User: The target is the CRISPR system Cms protein Csm2, from Chloroflexota.

Target sequence: MKMANAQPFDLQQIDRIIREGHPETLVEVSRELGERLARGGLTTHQLRNLYGEIRRIMMEVEQAEAEASGGSSKLSPRVWWRILLLKPRMAYQASRIQRRDNPMLLLKEVLERAIDQIQEDSKRFHRFVDFVEAILAYHRYYQEGRQG

Starting antibody Fv, numbered sequentially along each chain: VH: DVQLQESGPSLVKPSQTLSLTCSVTGDSRRLTTYSWIRKFPGNRLEYMGFVSTLRPPGYNPSLKSRISITRDTSKNQYYLDLNSVTTEDTATYYCANSGLSYWGQGTLVTVSA VL: DIVLTQSPATLSVTPGNSVSLSCRASQSVDIFLHWYQQKSHESPRLLIKYASILESGIPSRFSGSGSGTDFTLSINSVETEDFGMYFCQQDETLPDTFGGGTKLEIK

A model of the two together, with the target as the first chain:
Amino acid sequence: MKMANAQPFDLQQIDRIIREGHPETLVEVSRELGERLARGGLTTHQLRNLYGEIRRIMMEVEQAEAEASGGSSKLSPRVWWRILLLKPRMAYQASRIQRRDNPMLLLKEVLERAIDQIQEDSKRFHRFVDFVEAILAYHRYYQEGRQG
Amino acid sequence: DVQLQESGPSLVKPSQTLSLTCSVTGDSRRLTTYSWIRKFPGNRLEYMGFVSTLRPPGYNPSLKSRISITRDTSKNQYYLDLNSVTTEDTATYYCANSGLSYWGQGTLVTVSA
Amino acid sequence: DIVLTQSPATLSVTPGNSVSLSCRASQSVDIFLHWYQQKSHESPRLLIKYASILESGIPSRFSGSGSGTDFTLSINSVETEDFGMYFCQQDETLPDTFGGGTKLEIK
């Protein structure tokens, strides 16, 4: 179906990033989301705990991949459990922000959809990490934008 | 880009419900928040509340028993209802976008017998 | 509710001179303090967001500083179109609140 999708954050675009590995969609969505998060006042401190956990999980996945002799891409149950626990972590962080424009809620909605698409697949988890890192890069880019 | 316009009655009698509409153009985003703000005679601004696709509506506690903010997504319209008004509710009423960076032109509502 | 106290209430200035307007919060609002200008018969206009970030389209003679409880809006070389009301607003904690305003007027 040919549609001009001019609205970033169509949740189906998240599926294209994680399930399908579509690189142009990753860049487009992460840029728009990073800008909205920055303009909505999301701070680096509010992101630090979440991203730190994601990186620790990724190091465990990379170690397991280096030790594997087969071609399986399935995440271990322990790793998958830690990934799923990112959801309540985001919900907790969002609950602590009292502002009308709560950017953690926007991030939570997008990342929960992305997590659902991982489906225990390590390749998809790599795409998830790439997506999160791109969001943070654009967030910093737009947060440091000064007018004047 | 985003434009907002308030509409509704300019005169309301005490004890009635004040009902205003905010019509929005140029915002095609699905995950949005819109607010109502009023300015009293004497230049005092009061934030009234918001409606959002991301969370339940939030209201200023000073108005909580009287205020309702709702939306019709198909029309891209946002509604303020303020019950049981008094002359102290006489103000210019504004709607604004998520970051309060775009404001409507405002509509003066006078509450008078 | 977080109380924002603006001072002075009125500031008289000759065009070309520079001024600073103060906003003090009753508790920390971190960087979530914003500045608005409102001229007669106009809607409020966002000038500075997040304490120090100039809104797109606002002249560079406007600047903001501060964090926590003590914030300043500075106008370098005031121009005649700058006269009017200035409000600070916080959105760190619901409900959002506004300061009482500073009137900038010609001396």

All structures and binding outcomes here are computed predictions, not laboratory measurements. What happens in the first round, with heavy-chain threonine 33 to serine?

Model: Predicted affinity is about the same. In CDR-H1, Thr33 rests against the target's Arg100, whereas serine hydrogen-bonds to the neighbouring Asp101. Heavy-chain Arg30 gains a salt bridge to target Glu35, while heavy-chain Leu54 loses its packing on target Leu105. The gains and losses may cancel, and the starting sequence remains the working design.

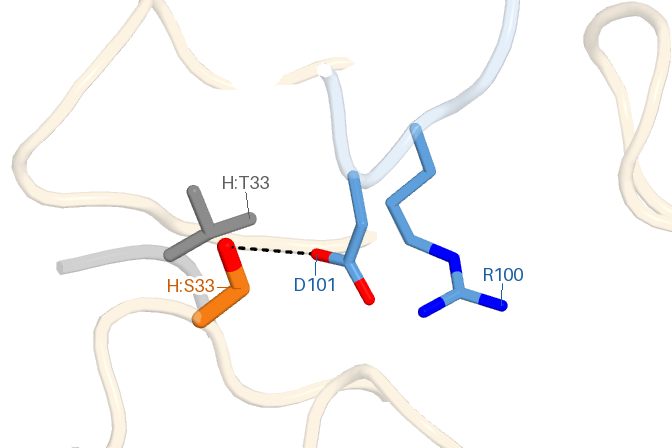
Heavy-chain threonine 33 to serine near target Arg100 and Asp101, with the old side chain gray, the new one orange and target residues blue. Here and below, any dashes link polar atoms that lie close in one sampled model; the text counts only contacts that most of the models share.

User: What about light-chain aspartate 91 to serine?

Model: The predicted effect is neutral, so the mutation is not kept. Asp91, in CDR-L3, forms a salt bridge with the target's Arg100 but also lies near its negatively charged Asp101. Serine only grazes target Arg99 and Arg100. Removing the charge takes away both an attraction and a repulsion, which may explain the even result.

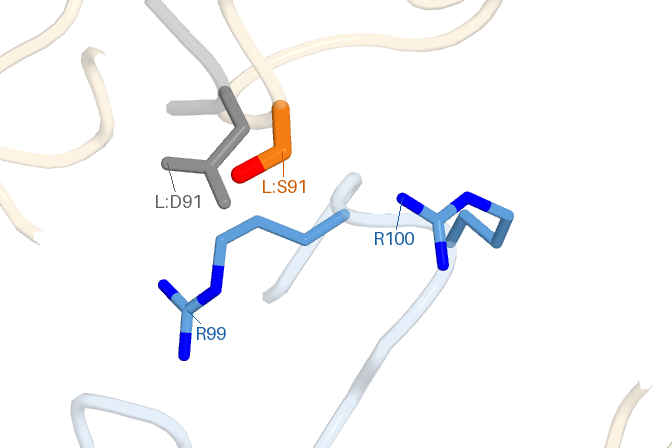
Light-chain aspartate 91 to serine, with target Arg99 and Arg100.

User: And heavy-chain serine 35 to leucine?

Model: The modelled interface deteriorates, and Ser35 stays. This CDR-H1 serine hardly reaches the target's Arg100. Leucine packs against it, but the antibody shifts: heavy-chain Tyr47 loses its hydrogen bond and packing with Arg100, and heavy-chain Leu54 leaves target Leu106. New contacts elsewhere apparently fail to compensate. The extra bulk probably crowds an arginine that is already well surrounded.

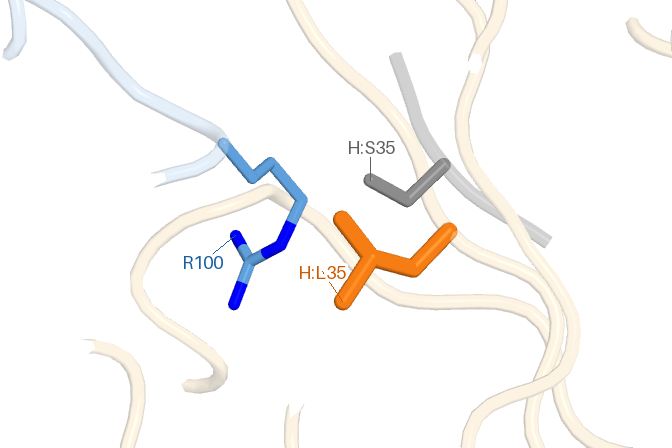
Heavy-chain serine 35 to leucine, with target Arg100.

User: How does light-chain tyrosine 50 to leucine fare?

Model: Predicted affinity rises, and the mutation enters the working design. Tyr50, in CDR-L2, lies against the target's Arg39 and Gly41 and hydrogen-bonds to their backbone, while leucine only brushes that stretch. The antibody settles differently, bringing heavy-chain Arg29, Arg30 and Leu54 against target Arg36, Asp10 and Glu109, respectively, although Leu54 leaves target Leu105. The benefit may come from this new seating, since leucine itself contributes little contact.

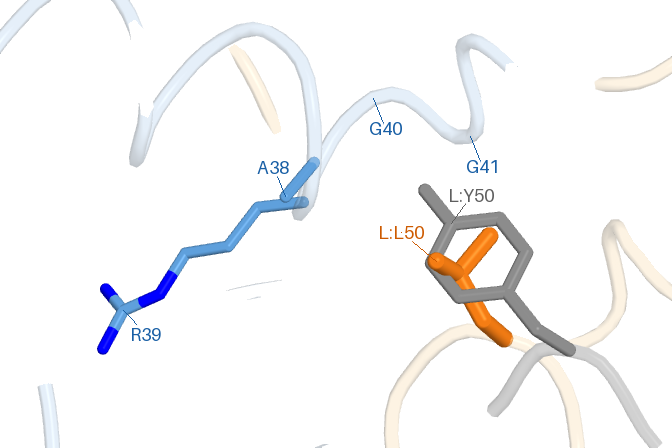
Light-chain tyrosine 50 to leucine, with target Ala38, Arg39, Gly40 and Gly41.

User: What does heavy-chain leucine 31 to glutamine do?

Model: The modelled interaction gets stronger, so Gln31 is carried forward. In CDR-H1, Leu31 packs against the target's Phe9 and Leu106, and its backbone hydrogen-bonds to target Arg36. Glutamine makes no lasting contact. The pose moves again: heavy-chain Arg30 takes over the backbone bond to Arg36 and forms a salt bridge with target Glu32. Heavy-chain Arg29 withdraws from the like-charged Arg36, though Arg30 now sits near it. Swapping in a polar side chain plausibly lets the loop sit more favorably.

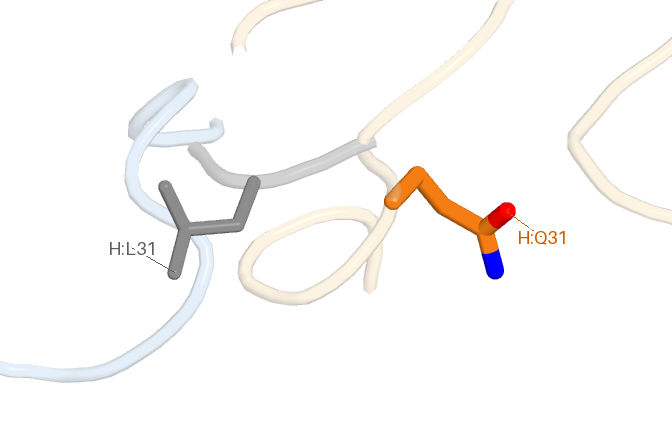
Heavy-chain leucine 31 to glutamine, with the old binder laid onto the new pose and no target residue close enough to be drawn.

User: What about its neighbour, heavy-chain arginine 30 to serine?

Model: Predicted affinity holds steady, and Arg30 stays. Serine gives up the salt bridge to the target's Glu32 and the packing on Glu32 and Arg36, but keeps the backbone hydrogen bond to Arg36. It also removes a positive charge from beside that arginine. The salt bridge therefore looks dispensable, perhaps because repulsion offsets it.

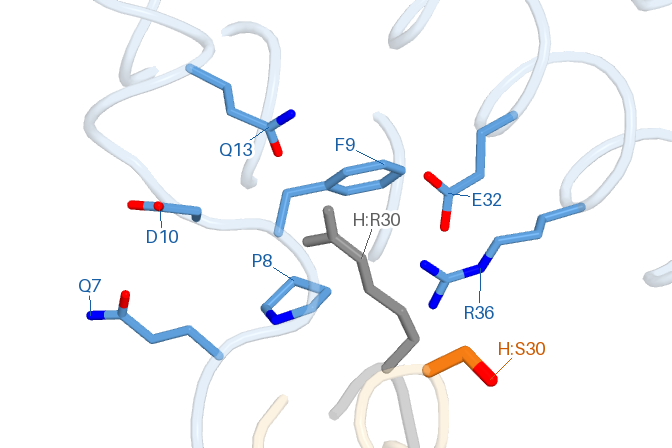
Heavy-chain arginine 30 to serine, with target residues including Glu32 and Arg36.

User: What comes of light-chain isoleucine 53 to tyrosine?

Model: The modelled interface is about as good as before, so the working design is unchanged. Ile53, in CDR-L2, makes only glancing contact with the target's Arg146. Tyrosine packs against it, as aromatic rings often do with arginine. Meanwhile, light-chain Leu50 reaches target Gly41 and heavy-chain Leu54 leaves target Glu109, with no net benefit.

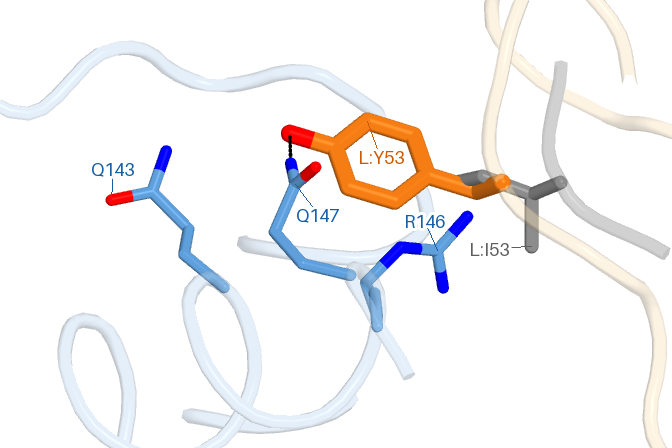
Light-chain isoleucine 53 to tyrosine, with target Gln143, Arg146 and Gln147.

User: And light-chain isoleucine 53 to threonine?

Model: The predicted effect is neutral here too, and Ile53 remains. Threonine also packs against the target's Arg146, despite being small and polar. Heavy-chain Thr33 gains packing on target Asp101, while heavy-chain Thr32 loses it on target Pro8. Such different side chains faring alike suggests that closer contact with Arg146 adds little.

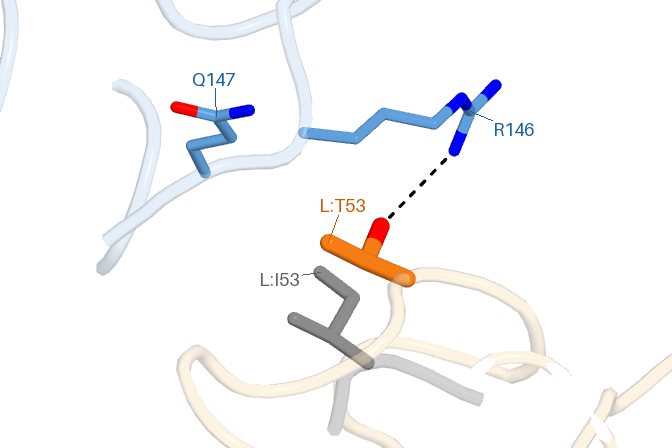
Light-chain isoleucine 53 to threonine, with target Arg146 and Gln147.

User: How about heavy-chain arginine 29 to isoleucine?

Model: There is no real change in predicted affinity, and the mutation is set aside. In the working design, this CDR-H1 arginine merely skims the target's Asn5 and Gln7, and isoleucine skims Gln7 alone. Neither has much hold, which probably explains why the charge can go without cost.

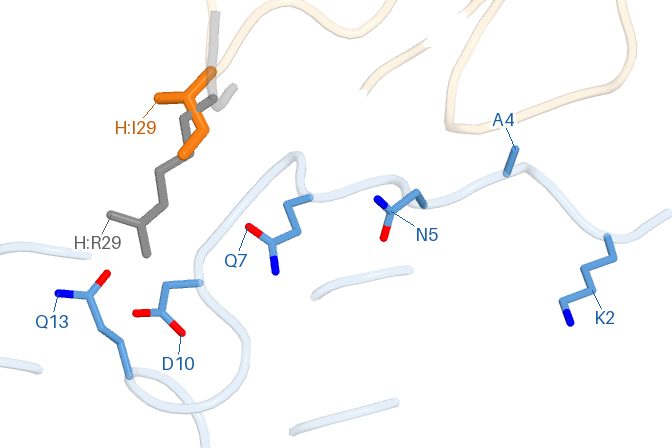
Heavy-chain arginine 29 to isoleucine, with target residues including Asn5 and Gln7.

User: What happens with heavy-chain phenylalanine 50 to tryptophan?

Model: The modelled interaction gets weaker, so Phe50 is retained. Both rings pack against the target's Arg100 from CDR-H2, but with tryptophan, heavy-chain Thr33 loses the hydrogen bond it makes to target Asp101 in the working design. As with leucine at heavy-chain position 35, a larger side chain beside Arg100 seems to disturb its neighbours.

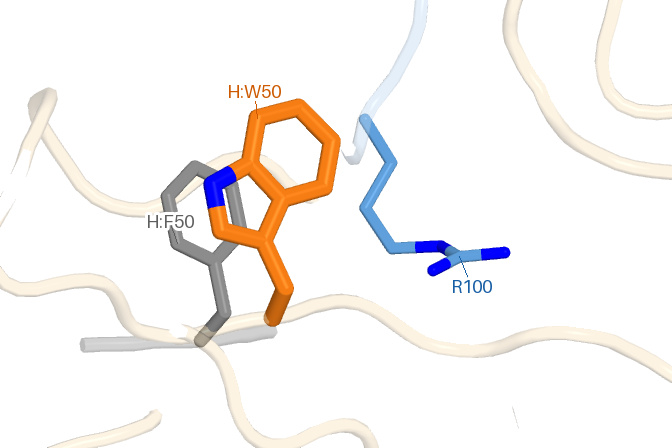
Heavy-chain phenylalanine 50 to tryptophan, with target Arg100.

User: And heavy-chain arginine 55 to leucine?

Model: Predicted affinity falls sharply, and the mutation is rejected. Arg55, in CDR-H2, hydrogen-bonds to the backbone of the target's Arg99 and lies against its Leu105. Leucine is shorter and its side chain cannot donate a hydrogen bond. The mutant cannot be placed reliably on the target, so its contacts are unknown, but the result suggests that Arg55 is an anchor.

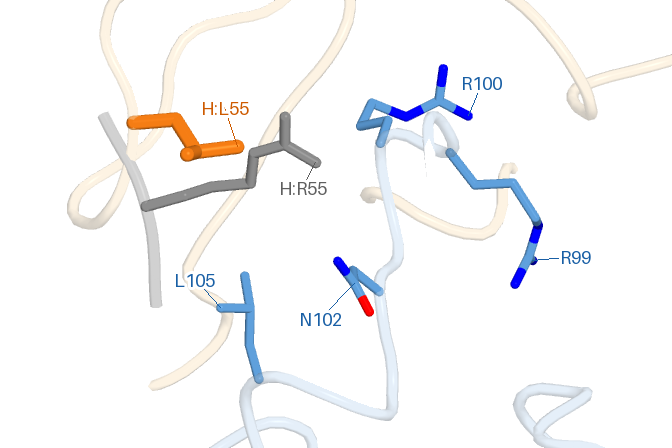
Heavy-chain arginine 55 to leucine, with target Arg99, Arg100, Asn102 and Leu105.

User: What does heavy-chain leucine 100 to glycine do?

Model: The predicted effect is strongly negative, and Leu100 stays. This CDR-H3 leucine packs against the target's Arg100, whereas glycine has no side chain and keeps no stable contact. Heavy-chain Thr33 and Gly99 also lose their hydrogen bonds to target Asp101, although heavy-chain Ser98 picks up bonds to Arg100 and Asp101. Glycine probably removes a wall around the arginine and loosens the loop.

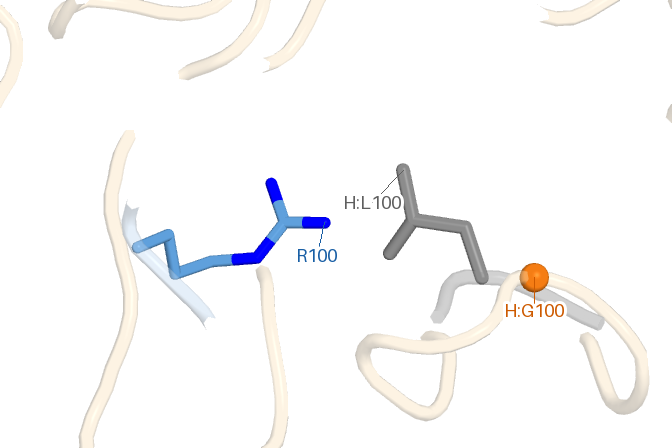
Heavy-chain leucine 100 to glycine, with target Arg100.

User: What about heavy-chain threonine 53 to leucine?

Model: The modelled interface neither improves nor deteriorates appreciably, so Thr53 remains. From CDR-H2, threonine lightly touches the target's Ala6 and Pro8. Leucine packs onto Pro8, a reasonable nonpolar pairing, but adjacent heavy-chain Leu54 loses contact with target Glu109. One may offset the other.

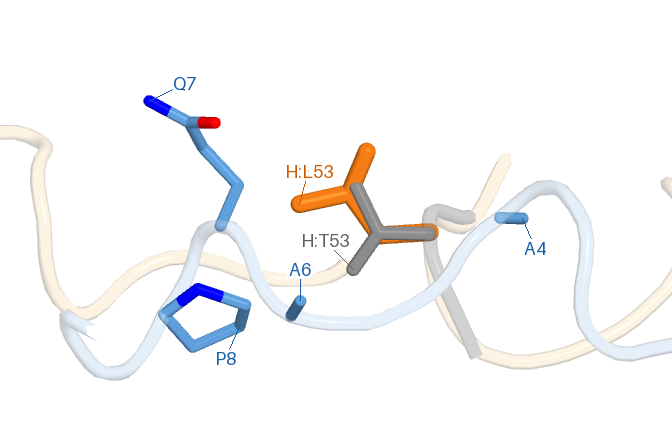
Heavy-chain threonine 53 to leucine, with target Ala4, Ala6, Gln7 and Pro8.

User: And heavy-chain glycine 26 to proline?

Model: Predicted affinity stays level, and the mutation is not adopted. Neither residue makes consistent contact with the target from this spot in CDR-H1. Proline restricts the backbone far more than glycine does, but that appears to matter little here.

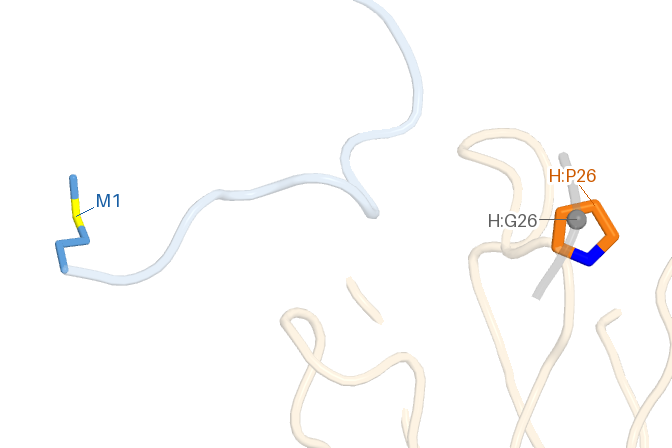
Heavy-chain glycine 26 to proline, with target Met1.

User: How does heavy-chain arginine 29 to leucine fare?

Model: The modelled interaction is about equally strong, so Arg29 stays. Leucine swaps faint contact with the target's Asn5 and Gln7 for faint contact with Ala6 and Gln7. As with isoleucine, light-chain Phe32 gains packing on target Gly41, to no evident advantage.

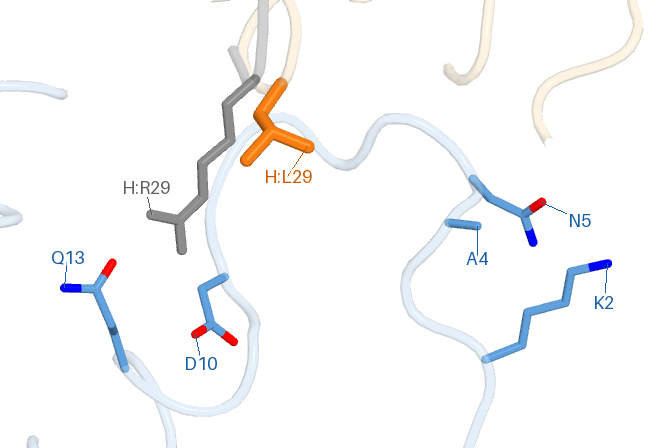
Heavy-chain arginine 29 to leucine, with target residues including Ala4, Asn5 and Asp10.

User: What comes of light-chain aspartate 91 to tyrosine?

Model: The predicted effect is neutral, leaving the working design as it is. In the current pose, Asp91 engages the target's Arg99 through a salt bridge and a backbone hydrogen bond. Tyrosine packs against Arg99 instead, and neighbouring light-chain Glu92 supplies both kinds of bond, apparently standing in for the aspartate.

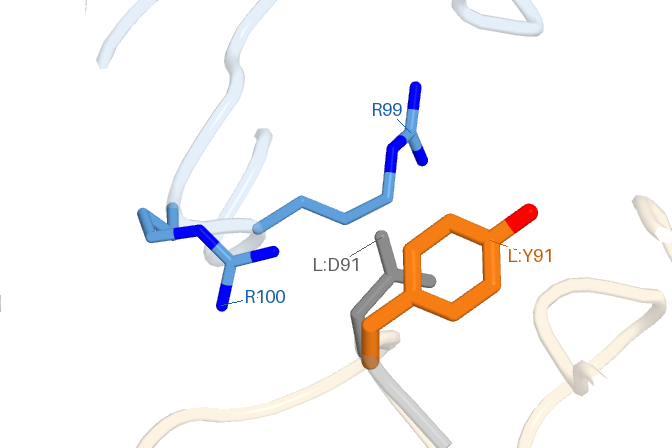
Light-chain aspartate 91 to tyrosine, with target Arg99 and Arg100.

User: What about heavy-chain threonine 33 to serine on the present working design?

Model: The modelled interface improves, and Ser33 is kept. Both residues pack against the target's Arg100 and hydrogen-bond to its Asp101, and heavy-chain Thr32 loses its packing on target Pro8, so the contacts do not explain the gain. The same mutation is neutral in the starting design, which suggests that its value depends on the intervening mutations and shifts in pose.

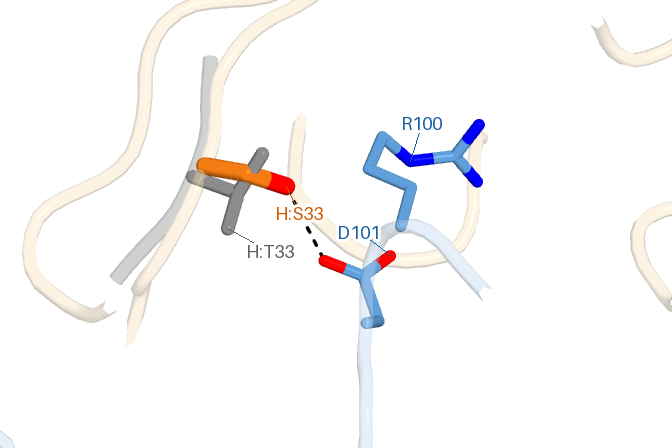
Heavy-chain threonine 33 to serine in the working design, with target Arg100 and Asp101.

User: Which design is best overall?

Model: It combines light-chain tyrosine 50 to leucine, heavy-chain leucine 31 to glutamine and heavy-chain threonine 33 to serine. Its predicted affinity is far higher than that of the starting design, though confidence in the modelled interface is moderate.

Final sequence: VH: DVQLQESGPSLVKPSQTLSLTCSVTGDSRRQTSYSWIRKFPGNRLEYMGFVSTLRPPGYNPSLKSRISITRDTSKNQYYLDLNSVTTEDTATYYCANSGLSYWGQGTLVTVSA VL: DIVLTQSPATLSVTPGNSVSLSCRASQSVDIFLHWYQQKSHESPRLLIKLASILESGIPSRFSGSGSGTDFTLSINSVETEDFGMYFCQQDETLPDTFGGGTKLEIK

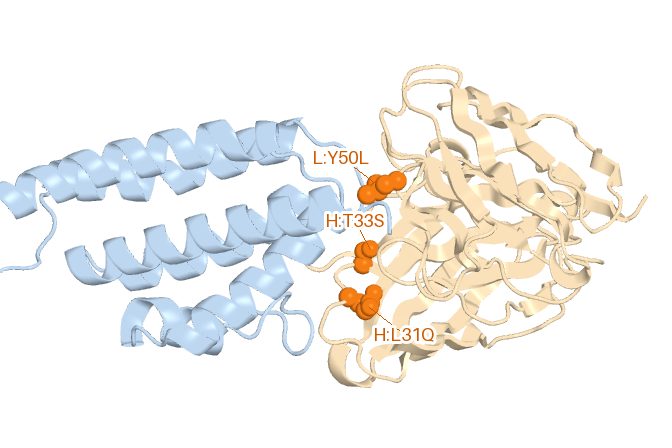
The whole final complex, with the target pale blue, the binder pale orange and side chains that differ from the start as orange spheres.

User: What does this target want from a binder?

Model: The predictions favor a close fit around the target's loop from Arg99 to Asp101. Arg100 is enclosed by heavy-chain Tyr47, Phe50 and Leu100 and light-chain Leu94, with light-chain Asp96 pairing with its charge. Heavy-chain position 33 does best with a small hydroxyl side chain bonding to target Asp101, and heavy-chain position 55 favors a long donor, arginine, reaching the backbone of target Arg99. Heavy-chain Leu54 covers the target's nonpolar Pro8, Leu105 and Leu106. The roles of Tyr47, Leu54, Leu94 and Asp96 rest on contacts alone, since none is mutated.

Further out, the predictions favor leucine over tyrosine at light-chain position 50 and glutamine over leucine at heavy-chain position 31, possibly for the pose they allow. Heavy-chain positions 26, 29, 30 and 53 and light-chain positions 53 and 91 tolerate the substitutions tried without gaining from them. The changes to avoid are added bulk at heavy-chain positions 35 and 50 and, above all, loss of heavy-chain Arg55 or Leu100.